# Side-chain chemistry at an antibody interface with the LubX U-box domain

A site made mostly of loops offers exposed backbone, charged side chains and small hydrophobic patches in close succession. A binder must cover the nonpolar surface while replacing the hydrogen bonds that polar groups would otherwise make with water. Here an antibody Fv faced such a site on the U-box domain of LubX, an E3 ubiquitin-protein ligase from Legionella pneumophila. All structures and binding outcomes were computed predictions, and none was measured experimentally.

Target sequence: TTPTMLTCPIDSGFLKDPVITPEGFVYNKSSILKWLETKKEDPQSRKPLTAKDLQPFPELLIIVNRFVETQTNY

Starting Fv: VH: QITLKESGPTLVKPTQTLTLTCTFSGFSLTEPFMAESWIRQPPGKALEWLALIYVNGEVRNNPSLKSRLTVTKDTSKNQVVLTMTNMDPVDTATYYCARNHDFSYFDYWGQGTLVTVSS VL: DIQMTQSPSSLSTSVGDRVTITCRASQGIKNYLAWYQQKPGKAPKLLIYEASNLQSGVASRFSGSGSGTDFTFTISSLQPEDVATYFCQQDYSLPWTFGQGTKLEIK

A model of the two together, with the target as the first chain:
């Protein structure tokens, strides 16, 4: 089964472009940016959030890519 | 048309484990920005939110009940399941499932199922 | 936890009257406040979301206002079918919490 830490809680997809918020929540960049078009807050913590606050999380992407490769290559 | 329906036992004994299933129709459990919740209402009392499950299956539980609650979803069956351990007479309530719009307010509710906990 | 205090706990009034129910949060919740109607033996029905937005399919006599900690729900002209219990819910911070409800009856 797919570990939830490798998926985005707001779009169900693998974290293919993970970003992390100041509060430590991780989302796909495209989905959190879409959310921020109308909401100026983290969807989980409700704390103020703008696109500038998002930091890339490339270390997680490495793990996600590895996991996906093992599932699709078998 | 979106509908939700709770199913499971209506009578349980103290210390037993309650399992309730919510079956969704007209709505996919994989839809982005939506979540599903369990809520209960003791007779004559306020509603109490129990748990929320995100699109990816991640769960947030009400801290007052966290050790007793397990929530899972099966997207292929379009079902969300609540398991609540160590039932006590104070847990007697109508249990509802509901959909969270934008992870927030509850825009669709099931009809509810009364669960009575007594010996 | 954010406590929601609702007032009054019950009220009885006449068809055609204006009804006002208030809800106070123990801390600021911006506009993350919803109002629900619940008839006996039925599930709650969403009426108002984000403090003032009318849910699709809900009659225009229902309205909501407020932000921060103080919120008001209004029925502009009470109809017989509005007999129910009404309650507020904050959706700002987990755990989501509800007011205790206001039972509305017709004289």
């Amino acid at each position: 089964t797919t570990p939830t830490m490798l998926t985005c809680p707001i779009d169900s997809g693998f974290l293919k472009d993970p970003v992390i918020t100041p509060e430590g929540f991780v989302y796909n960049k495209s989905s959190i940016l879409k959310w921020l078009e109308t909401k100026k807050e983290d969807p989980q913590s409700r704390k103020p959030l703008t696109a500038k606050d998002l930091q890339p999380f490339p270390e997680l992407l490495i793990i996600v890519n590895r996991f996906v490769e093992t599932q699709t290559n078998y | 048309q979106i509908t939700l329906k709770e199913s499971g036992p209506t009578l349980v004994k103290p210390t037993q484990t309650l399992t309730l299933t919510c079956t969704f129709s007209g709505f996919s459990l994989t839809e982005p920005f939506m979540a599903e919740s369990w809520i209960r209402q003791p007779p004559g009392k306020a509603l109490e939110w129990l748990a929320l499950i995100y699109v990816n299956g991640e769960v947030r539980n009400n801290p007052s009940l966290k050790s007793r609650l397990t929530v899972t979803k099966d997207t292929s069956k379009n079902q969300v399941v609540l398991t609540m351990t160590n039932m006590d007479p104070v847990d007697t309530a109508t249990y509802y499932c509901a959909r969270n719009h934008d992870f927030s307010y509850f825009d669709y509710w099931g009809q509810g199922t009364l669960v009575t906990v007594s010996s | 936890d954010i406590q929601m205090t609702q007032s009054p706990s019950s009220l009885s009034t006449s068809v055609g009257d204006r009804v006002t129910i208030t809800c106070r949060a123990s801390q600021g919740i911006k506009n993350y406040l919803a109002w629900y109607q619940q008839k006996p033996g039925k599930a709650p029905k969403l009426l108002i979301y984000e403090a003032s937005n009318l849910q699709s399919g809900v009659a225009s006599r229902f309205s909501g206002s407020g932000s921060g900690t103080d919120f008001t729900f209004t029925i502009s002209s009470l109809q017989p079918e509005d007999v129910a219990t009404y309650f507020c819910q904050q959706d700002y911070s987990l755990p989501w919490t509800f007011g205790q409800g206001t039972k509305l009856e017709i004289k």

Residues were numbered sequentially along each chain, without an antibody numbering scheme. Each step mutated the current lead, initially the starting Fv, and was compared with it.

## CDR-H1 and the other contact loops

Step 1 changed T to S at heavy-chain position 30. The mutant was expected to bind about as avidly as the current lead and was not kept. Both side chains only grazed target S12, so the threonine methyl group probably contributed little. Elsewhere, the salt bridge between heavy-chain D102 and target K39 disappeared without evident cost.

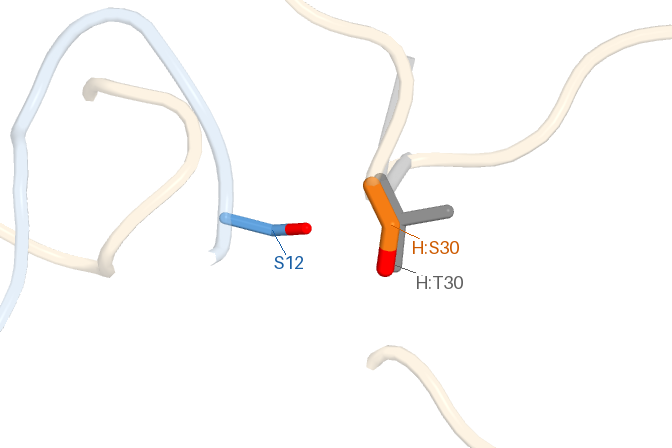
T to S at heavy-chain position 30 beside target S12, with the old side chain gray, the new one orange and the target blue. These views use one predicted model apiece and draw its polar contacts as dashes; the text follows the consensus of the predictions, so the two can differ.

Step 2 combined P to S at heavy-chain position 32 with Y to H at light-chain position 92. The variant seemed, as modelled, to bind about as strongly as the current lead, which stayed in place. The proline had rested against target D11, whereas serine merely brushed I10 and D11. Histidine, like tyrosine, made only glancing contact with target R46. That arginine lost its contacts with light-chain Y32 and D91 but gained a hydrogen bond to the backbone of heavy-chain D102.

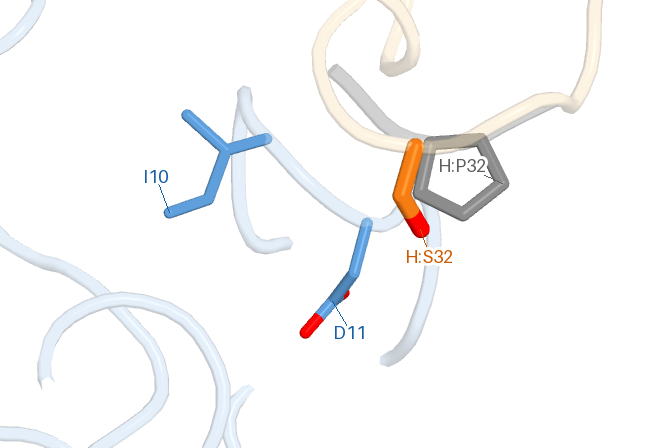
P to S at heavy-chain position 32, with target I10 and D11.

Step 3 paired N to M at heavy-chain position 56 with D to S at light-chain position 91. With both mutations, the complex was predicted to be far less stable. The asparagine had hydrogen-bonded to target T7, including its backbone, and lain against C8 and P9, while the aspartate's backbone had bonded to target R46. The variant could not be placed reliably. Methionine lacks the asparagine's amide, a plausible cause, but the effects of the two mutations were not separated.

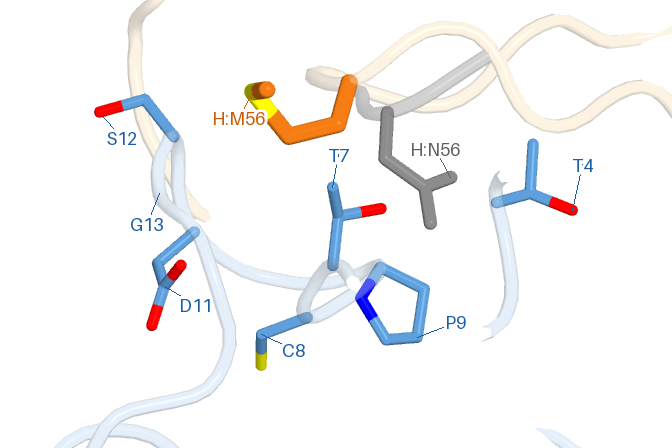
N to M at heavy-chain position 56, with target residues including T7, C8 and P9.

Step 4 changed F to E at heavy-chain position 33. The computed complex was far less tight than that of the current lead, and no dependable binding geometry emerged. The phenyl ring had lain against target I10, K34 and W35, with a backbone hydrogen bond to I10. A carboxylate probably suited this largely nonpolar patch poorly, since it would shed water without replacing the ring's packing.

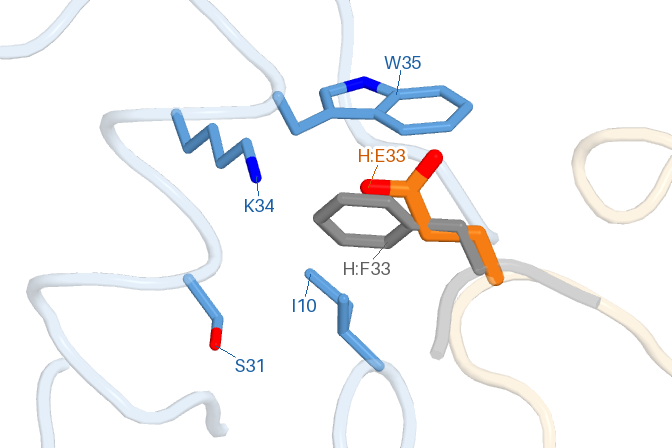
F to E at heavy-chain position 33, with target I10, S31, K34 and W35.

Step 5 changed Y to W at light-chain position 92. With this mutation, the binder appeared in the prediction to bind about as tightly, and the current lead was retained. The larger indole packed against target R46, which tyrosine had scarcely reached, but the added contact brought no evident benefit.

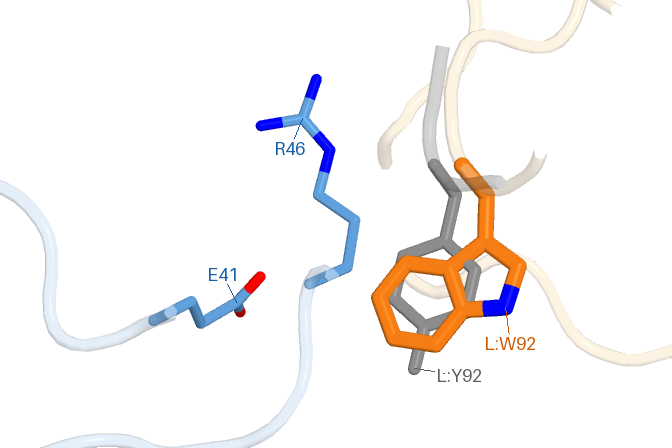
Y to W at light-chain position 92, with target E41 and R46.

## The heavy-chain loops over the target surface

Step 6 changed D to F at heavy-chain position 102, in CDR-H3. The mutant was expected to bind less avidly than the current lead. Aspartate had packed against target W35 and formed a salt bridge with K39. Phenylalanine instead met target I63, with the Fv in a different orientation. An exposed hydrophobic group may have favored another patch at the expense of the original arrangement.

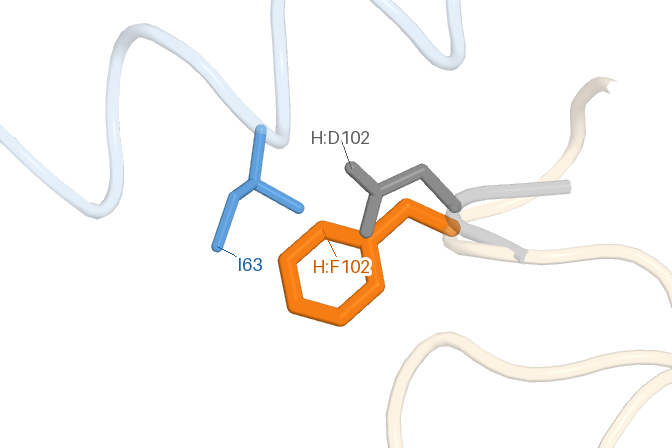
D to F at heavy-chain position 102 near target I63, with the old binder superposed on the new pose.

Step 7 changed R to F at heavy-chain position 60, in CDR-H2. The variant seemed, by computation, to bind far less strongly than the current lead. Arginine had hydrogen-bonded to target Q44, which a phenyl ring cannot do, and the mutant had no well-defined placement. The loss of that bond alone did not clearly account for so large an effect.

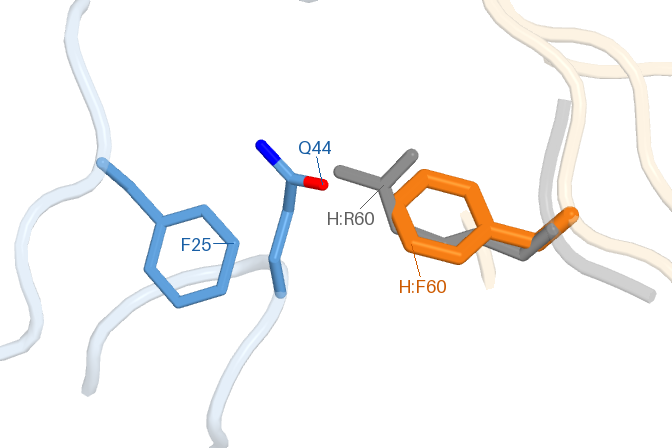
R to F at heavy-chain position 60, with target F25 and Q44.

Step 8 changed V to S at heavy-chain position 55, also in CDR-H2. The complex was predicted to be about as stable as before, and the mutation was not adopted. Valine had covered target I10, D11 and S12 while its backbone bonded to that of P9. Serine hydrogen-bonded to the target backbone at P9, I10 and S12, and heavy-chain P32 gained contact with target I10. Polar bonds apparently compensated for the lost packing.

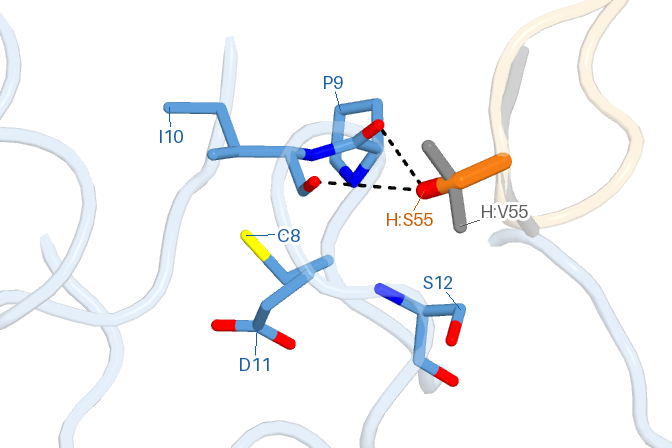
V to S at heavy-chain position 55, with the target loop from C8 to S12.

Step 9 combined P to W at heavy-chain position 32 with Y to T at heavy-chain position 54. The modelled complex was less tight than that of the current lead. Tryptophan extended the proline's contact with target D11 to I10, K34 and W35. Threonine, however, had no persistent contact where tyrosine had packed against target P9 and Q44 and hydrogen-bonded to the latter. Heavy-chain F33 exchanged target K34 for P9 and P43, and heavy-chain F103 lost target I10. Either crowding by the indole or removal of the tyrosine could have been responsible.

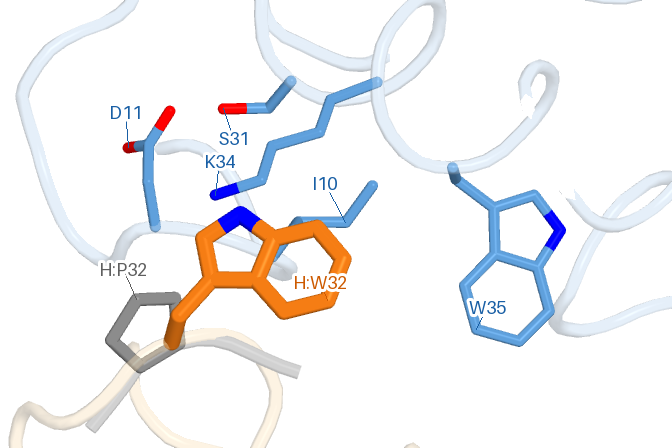
P to W at heavy-chain position 32, with target I10, D11, S31, K34 and W35.

## CDR-H3, CDR-H2 and the target loop from K39 to R46

Step 10 combined Y to N at heavy-chain position 54 with S to Y at heavy-chain position 104. In the prediction, the binder appeared to bind about as tightly, so the current lead was unchanged. Serine had hydrogen-bonded to target R46. The new tyrosine lay against target W35, P43 and R46 and bonded to E41 and the P43 backbone, while light-chain D91 gained a salt bridge to target R46. Asparagine only skimmed target P9 and gave up Q44. Heavy-chain R60 also lost its bond to target Q44, and light-chain E50 its salt bridge to target K39. Gains and losses may have cancelled.

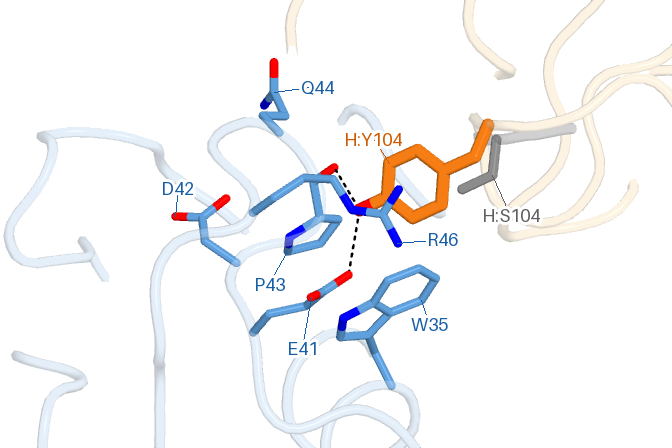
S to Y at heavy-chain position 104, with target residues including W35, E41, P43, Q44 and R46.

Step 11 changed D to M at heavy-chain position 102. The mutant was expected to bind less avidly than the current lead. The Fv again moved, and the aspartate's contacts with target W35 and K39 gave way to faint ones with I63 and R66. Flexible and aromatic hydrophobes thus behaved alike. Because the salt bridge had been dispensable in step 1, the aspartate's polarity or small size may have mattered more than that particular pairing.

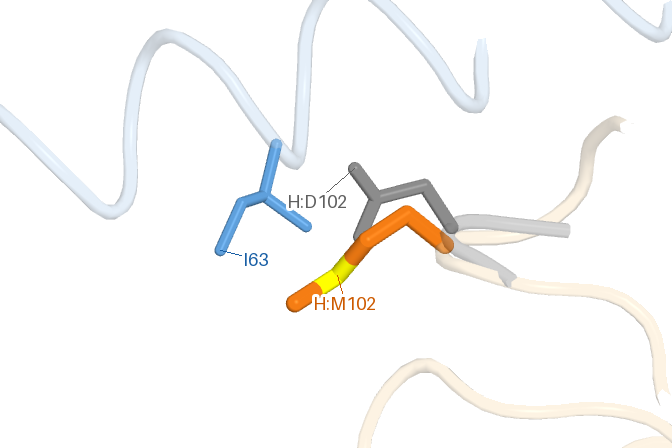
D to M at heavy-chain position 102 near target I63, with the old binder superposed on the new pose.

Step 12 changed R to Q at heavy-chain position 60. The variant seemed, as modelled, to bind far less strongly than the current lead, and its position on the target was uncertain. Glutamine can donate hydrogen bonds, yet it did not substitute for the arginine opposite target Q44. Together with step 7, this suggested a need for arginine's reach or charge.

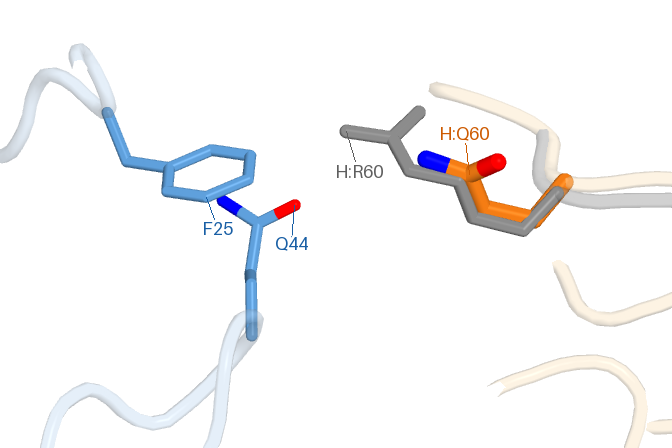
R to Q at heavy-chain position 60, with target F25 and Q44.

Step 13 changed S to R at heavy-chain position 104. The predicted stability of the complex was about the same, and the mutation was set aside. Packing against target R46 replaced the serine's hydrogen bond but brought like charges together, which may have offset any gain. Target R46 also switched its backbone partner from light-chain D91 to heavy-chain F103.

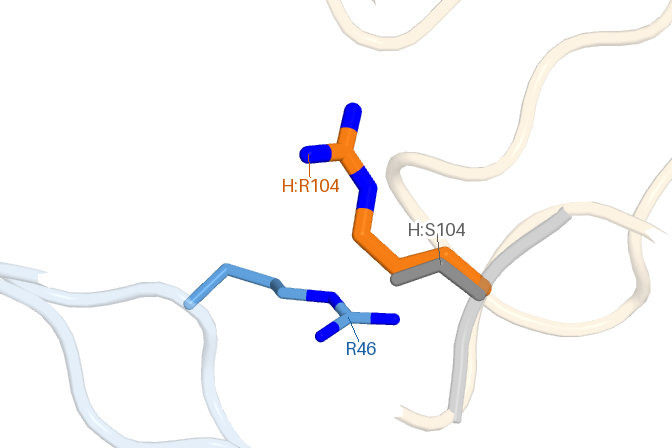
S to R at heavy-chain position 104, with target R46.

Step 14 changed S to Y at heavy-chain position 104 alone. The computed complex was far tighter, and this variant became the current lead. In place of serine's hydrogen bond to target R46, tyrosine packed against W35, P43 and R46 and bonded to the P43 backbone. Light-chain D91 again gained a salt bridge to target R46. A neutral ring with a polar tip probably suited this mixture of flat side chains and exposed backbone. The comparison with step 10 implied that Y to N at heavy-chain position 54 had masked the benefit.

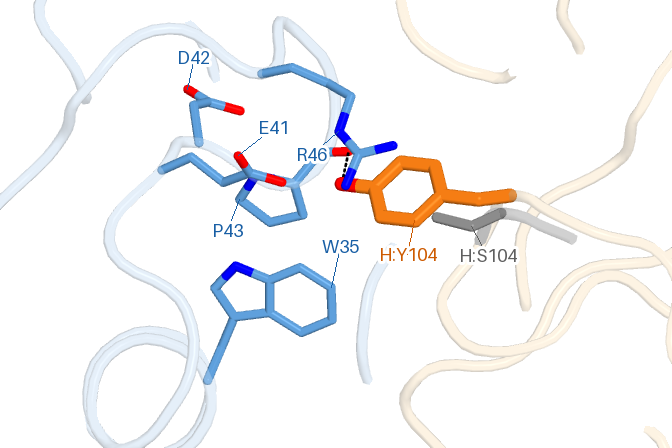
S to Y at heavy-chain position 104, with target W35, E41, D42, P43 and R46.

## The target loop from T4 to S12

Step 15 changed N to F at heavy-chain position 56, with heavy-chain Y104 now in place. The binder appeared in the prediction to bind far less tightly, and no trustworthy arrangement was found. In the current lead, asparagine hydrogen-bonded to target T7 and to the backbone at T4 and T7, while resting on C8 and P9. A bulky ring could supply none of those bonds.

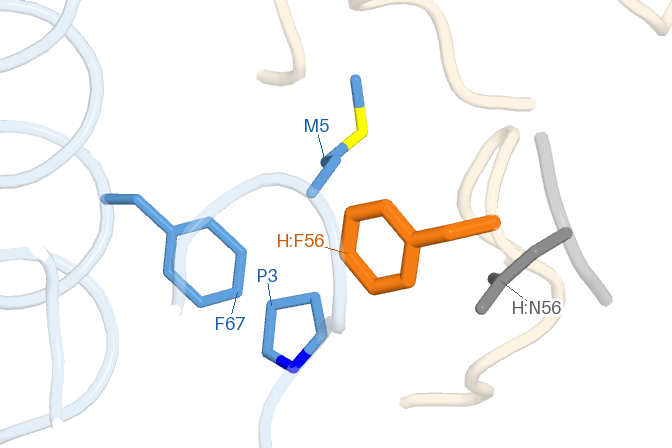
N to F at heavy-chain position 56 near target P3, M5 and F67, with the old binder superposed on the new pose.

Step 16 changed V to K at heavy-chain position 55. The mutant was expected to bind less avidly than the current lead, in which valine lay along target P9 through S12. Lysine kept the packing with target I10 and S12 and made a backbone hydrogen bond to P9, but formed no salt bridge with nearby D11. A long, charged side chain was probably costly to accommodate without a partner.

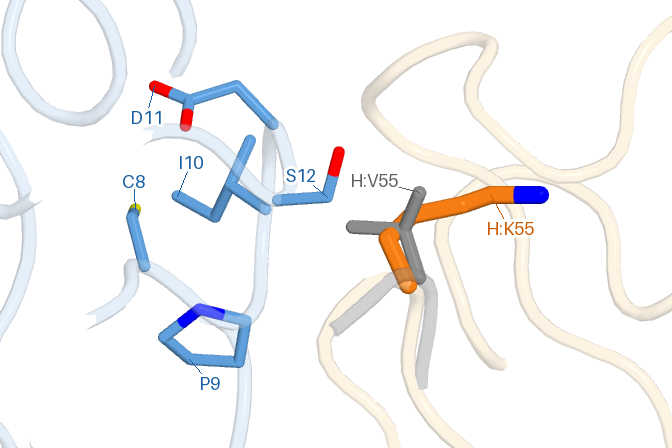
V to K at heavy-chain position 55, with the target loop from C8 to S12.

Step 17 changed N to L at heavy-chain position 56. The variant seemed, by computation, to bind far less strongly than the current lead and could not be positioned with confidence. Leucine is close to asparagine in size but cannot reproduce its hydrogen bonds around target T7. Methionine, phenylalanine and leucine all lack the amide, which pointed to lost polar bonding more than to bulk.

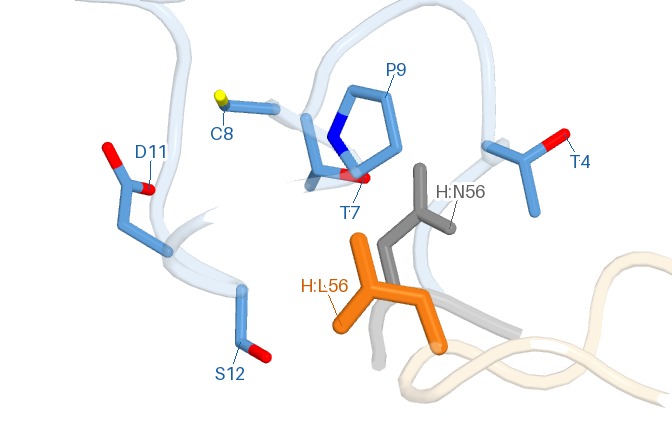
N to L at heavy-chain position 56, with target residues including T4, T7, C8 and P9.

Step 18 combined P to S at heavy-chain position 32 with V to A at heavy-chain position 55. With both, the complex was predicted to be slightly more stable, and the pair was carried forward. Serine contacted target I10 as well as the proline's partner, D11. Alanine retained only target S12 from the valine's packing but made a backbone hydrogen bond to P9, and heavy-chain N56 gained contact with target S12. Smaller residues may have let the loops settle together, although neither mutation was tested alone.

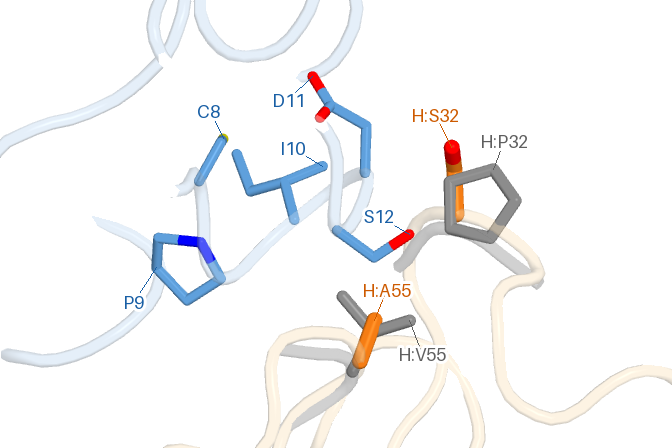
V to A at heavy-chain position 55 and P to S at heavy-chain position 32, with target C8 through S12.

## CDR-L3

Step 19 changed L to K at light-chain position 94. The modelled complex was tighter than that of the current lead, and the mutation was kept. Leucine had made no lasting contact, whereas lysine hydrogen-bonded to the backbone of target Q44. Its length and terminal amine presumably let it reach an available carbonyl. Elsewhere, heavy-chain T30 and E58 gained packing with target S12 and T4, respectively, while heavy-chain Y104 lost its packing with target W35.

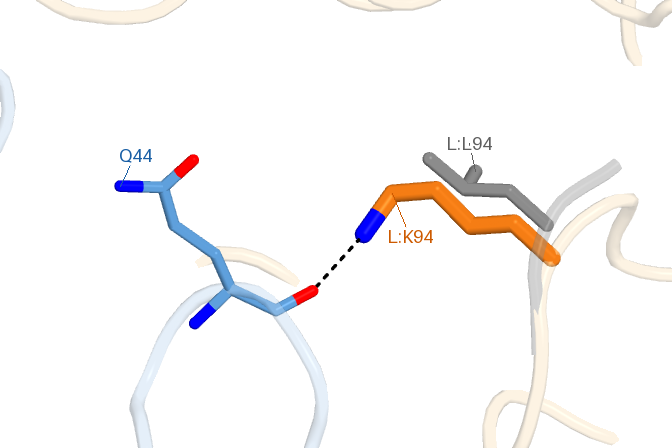
L to K at light-chain position 94, with target Q44.

## The whole interface

The best design overall carried P to S at position 32, V to A at position 55 and S to Y at position 104 of the heavy chain, together with L to K at light-chain position 94. It was predicted to bind far more strongly than the starting Fv, and its interface was modelled with confidence.

Final Fv: VH: QITLKESGPTLVKPTQTLTLTCTFSGFSLTESFMAESWIRQPPGKALEWLALIYANGEVRNNPSLKSRLTVTKDTSKNQVVLTMTNMDPVDTATYYCARNHDFYYFDYWGQGTLVTVSS VL: DIQMTQSPSSLSTSVGDRVTITCRASQGIKNYLAWYQQKPGKAPKLLIYEASNLQSGVASRFSGSGSGTDFTFTISSLQPEDVATYFCQQDYSKPWTFGQGTKLEIK

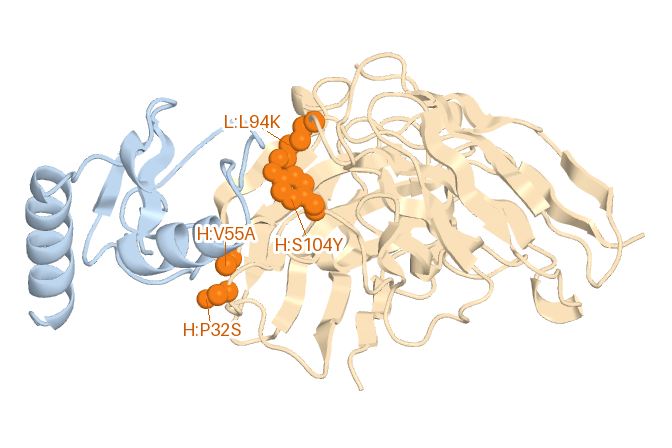
The final complex, with the target pale blue, the binder pale orange and the side chains that differ from the start as orange spheres.

The predictions favored aromatic side chains over the target's nonpolar patches: heavy-chain F33 on target I10, K34 and W35, heavy-chain Y54 on target P9 and Q44, and heavy-chain Y104, the source of the largest gain, on target P43 and R46. Around these they favored specific polar partners, namely the amide of heavy-chain N56 at target T7, heavy-chain R60 at target Q44, and light-chain K94 at that glutamine's backbone. Heavy-chain F103 and light-chain Y32, E50 and D91 also contacted the target, but none was varied on its own.

Small residues suited heavy-chain positions 32 and 55, while heavy-chain position 30 and light-chain position 92 tolerated the similar residues tried. In the heavy chain, the predictions disfavored glutamate at position 33, shortening of Y54, lysine at 55, hydrophobic replacements at 56 or 102, and phenylalanine or glutamine at 60. They favored new contacts that matched the local chemistry and left the existing aromatic and polar anchors in place.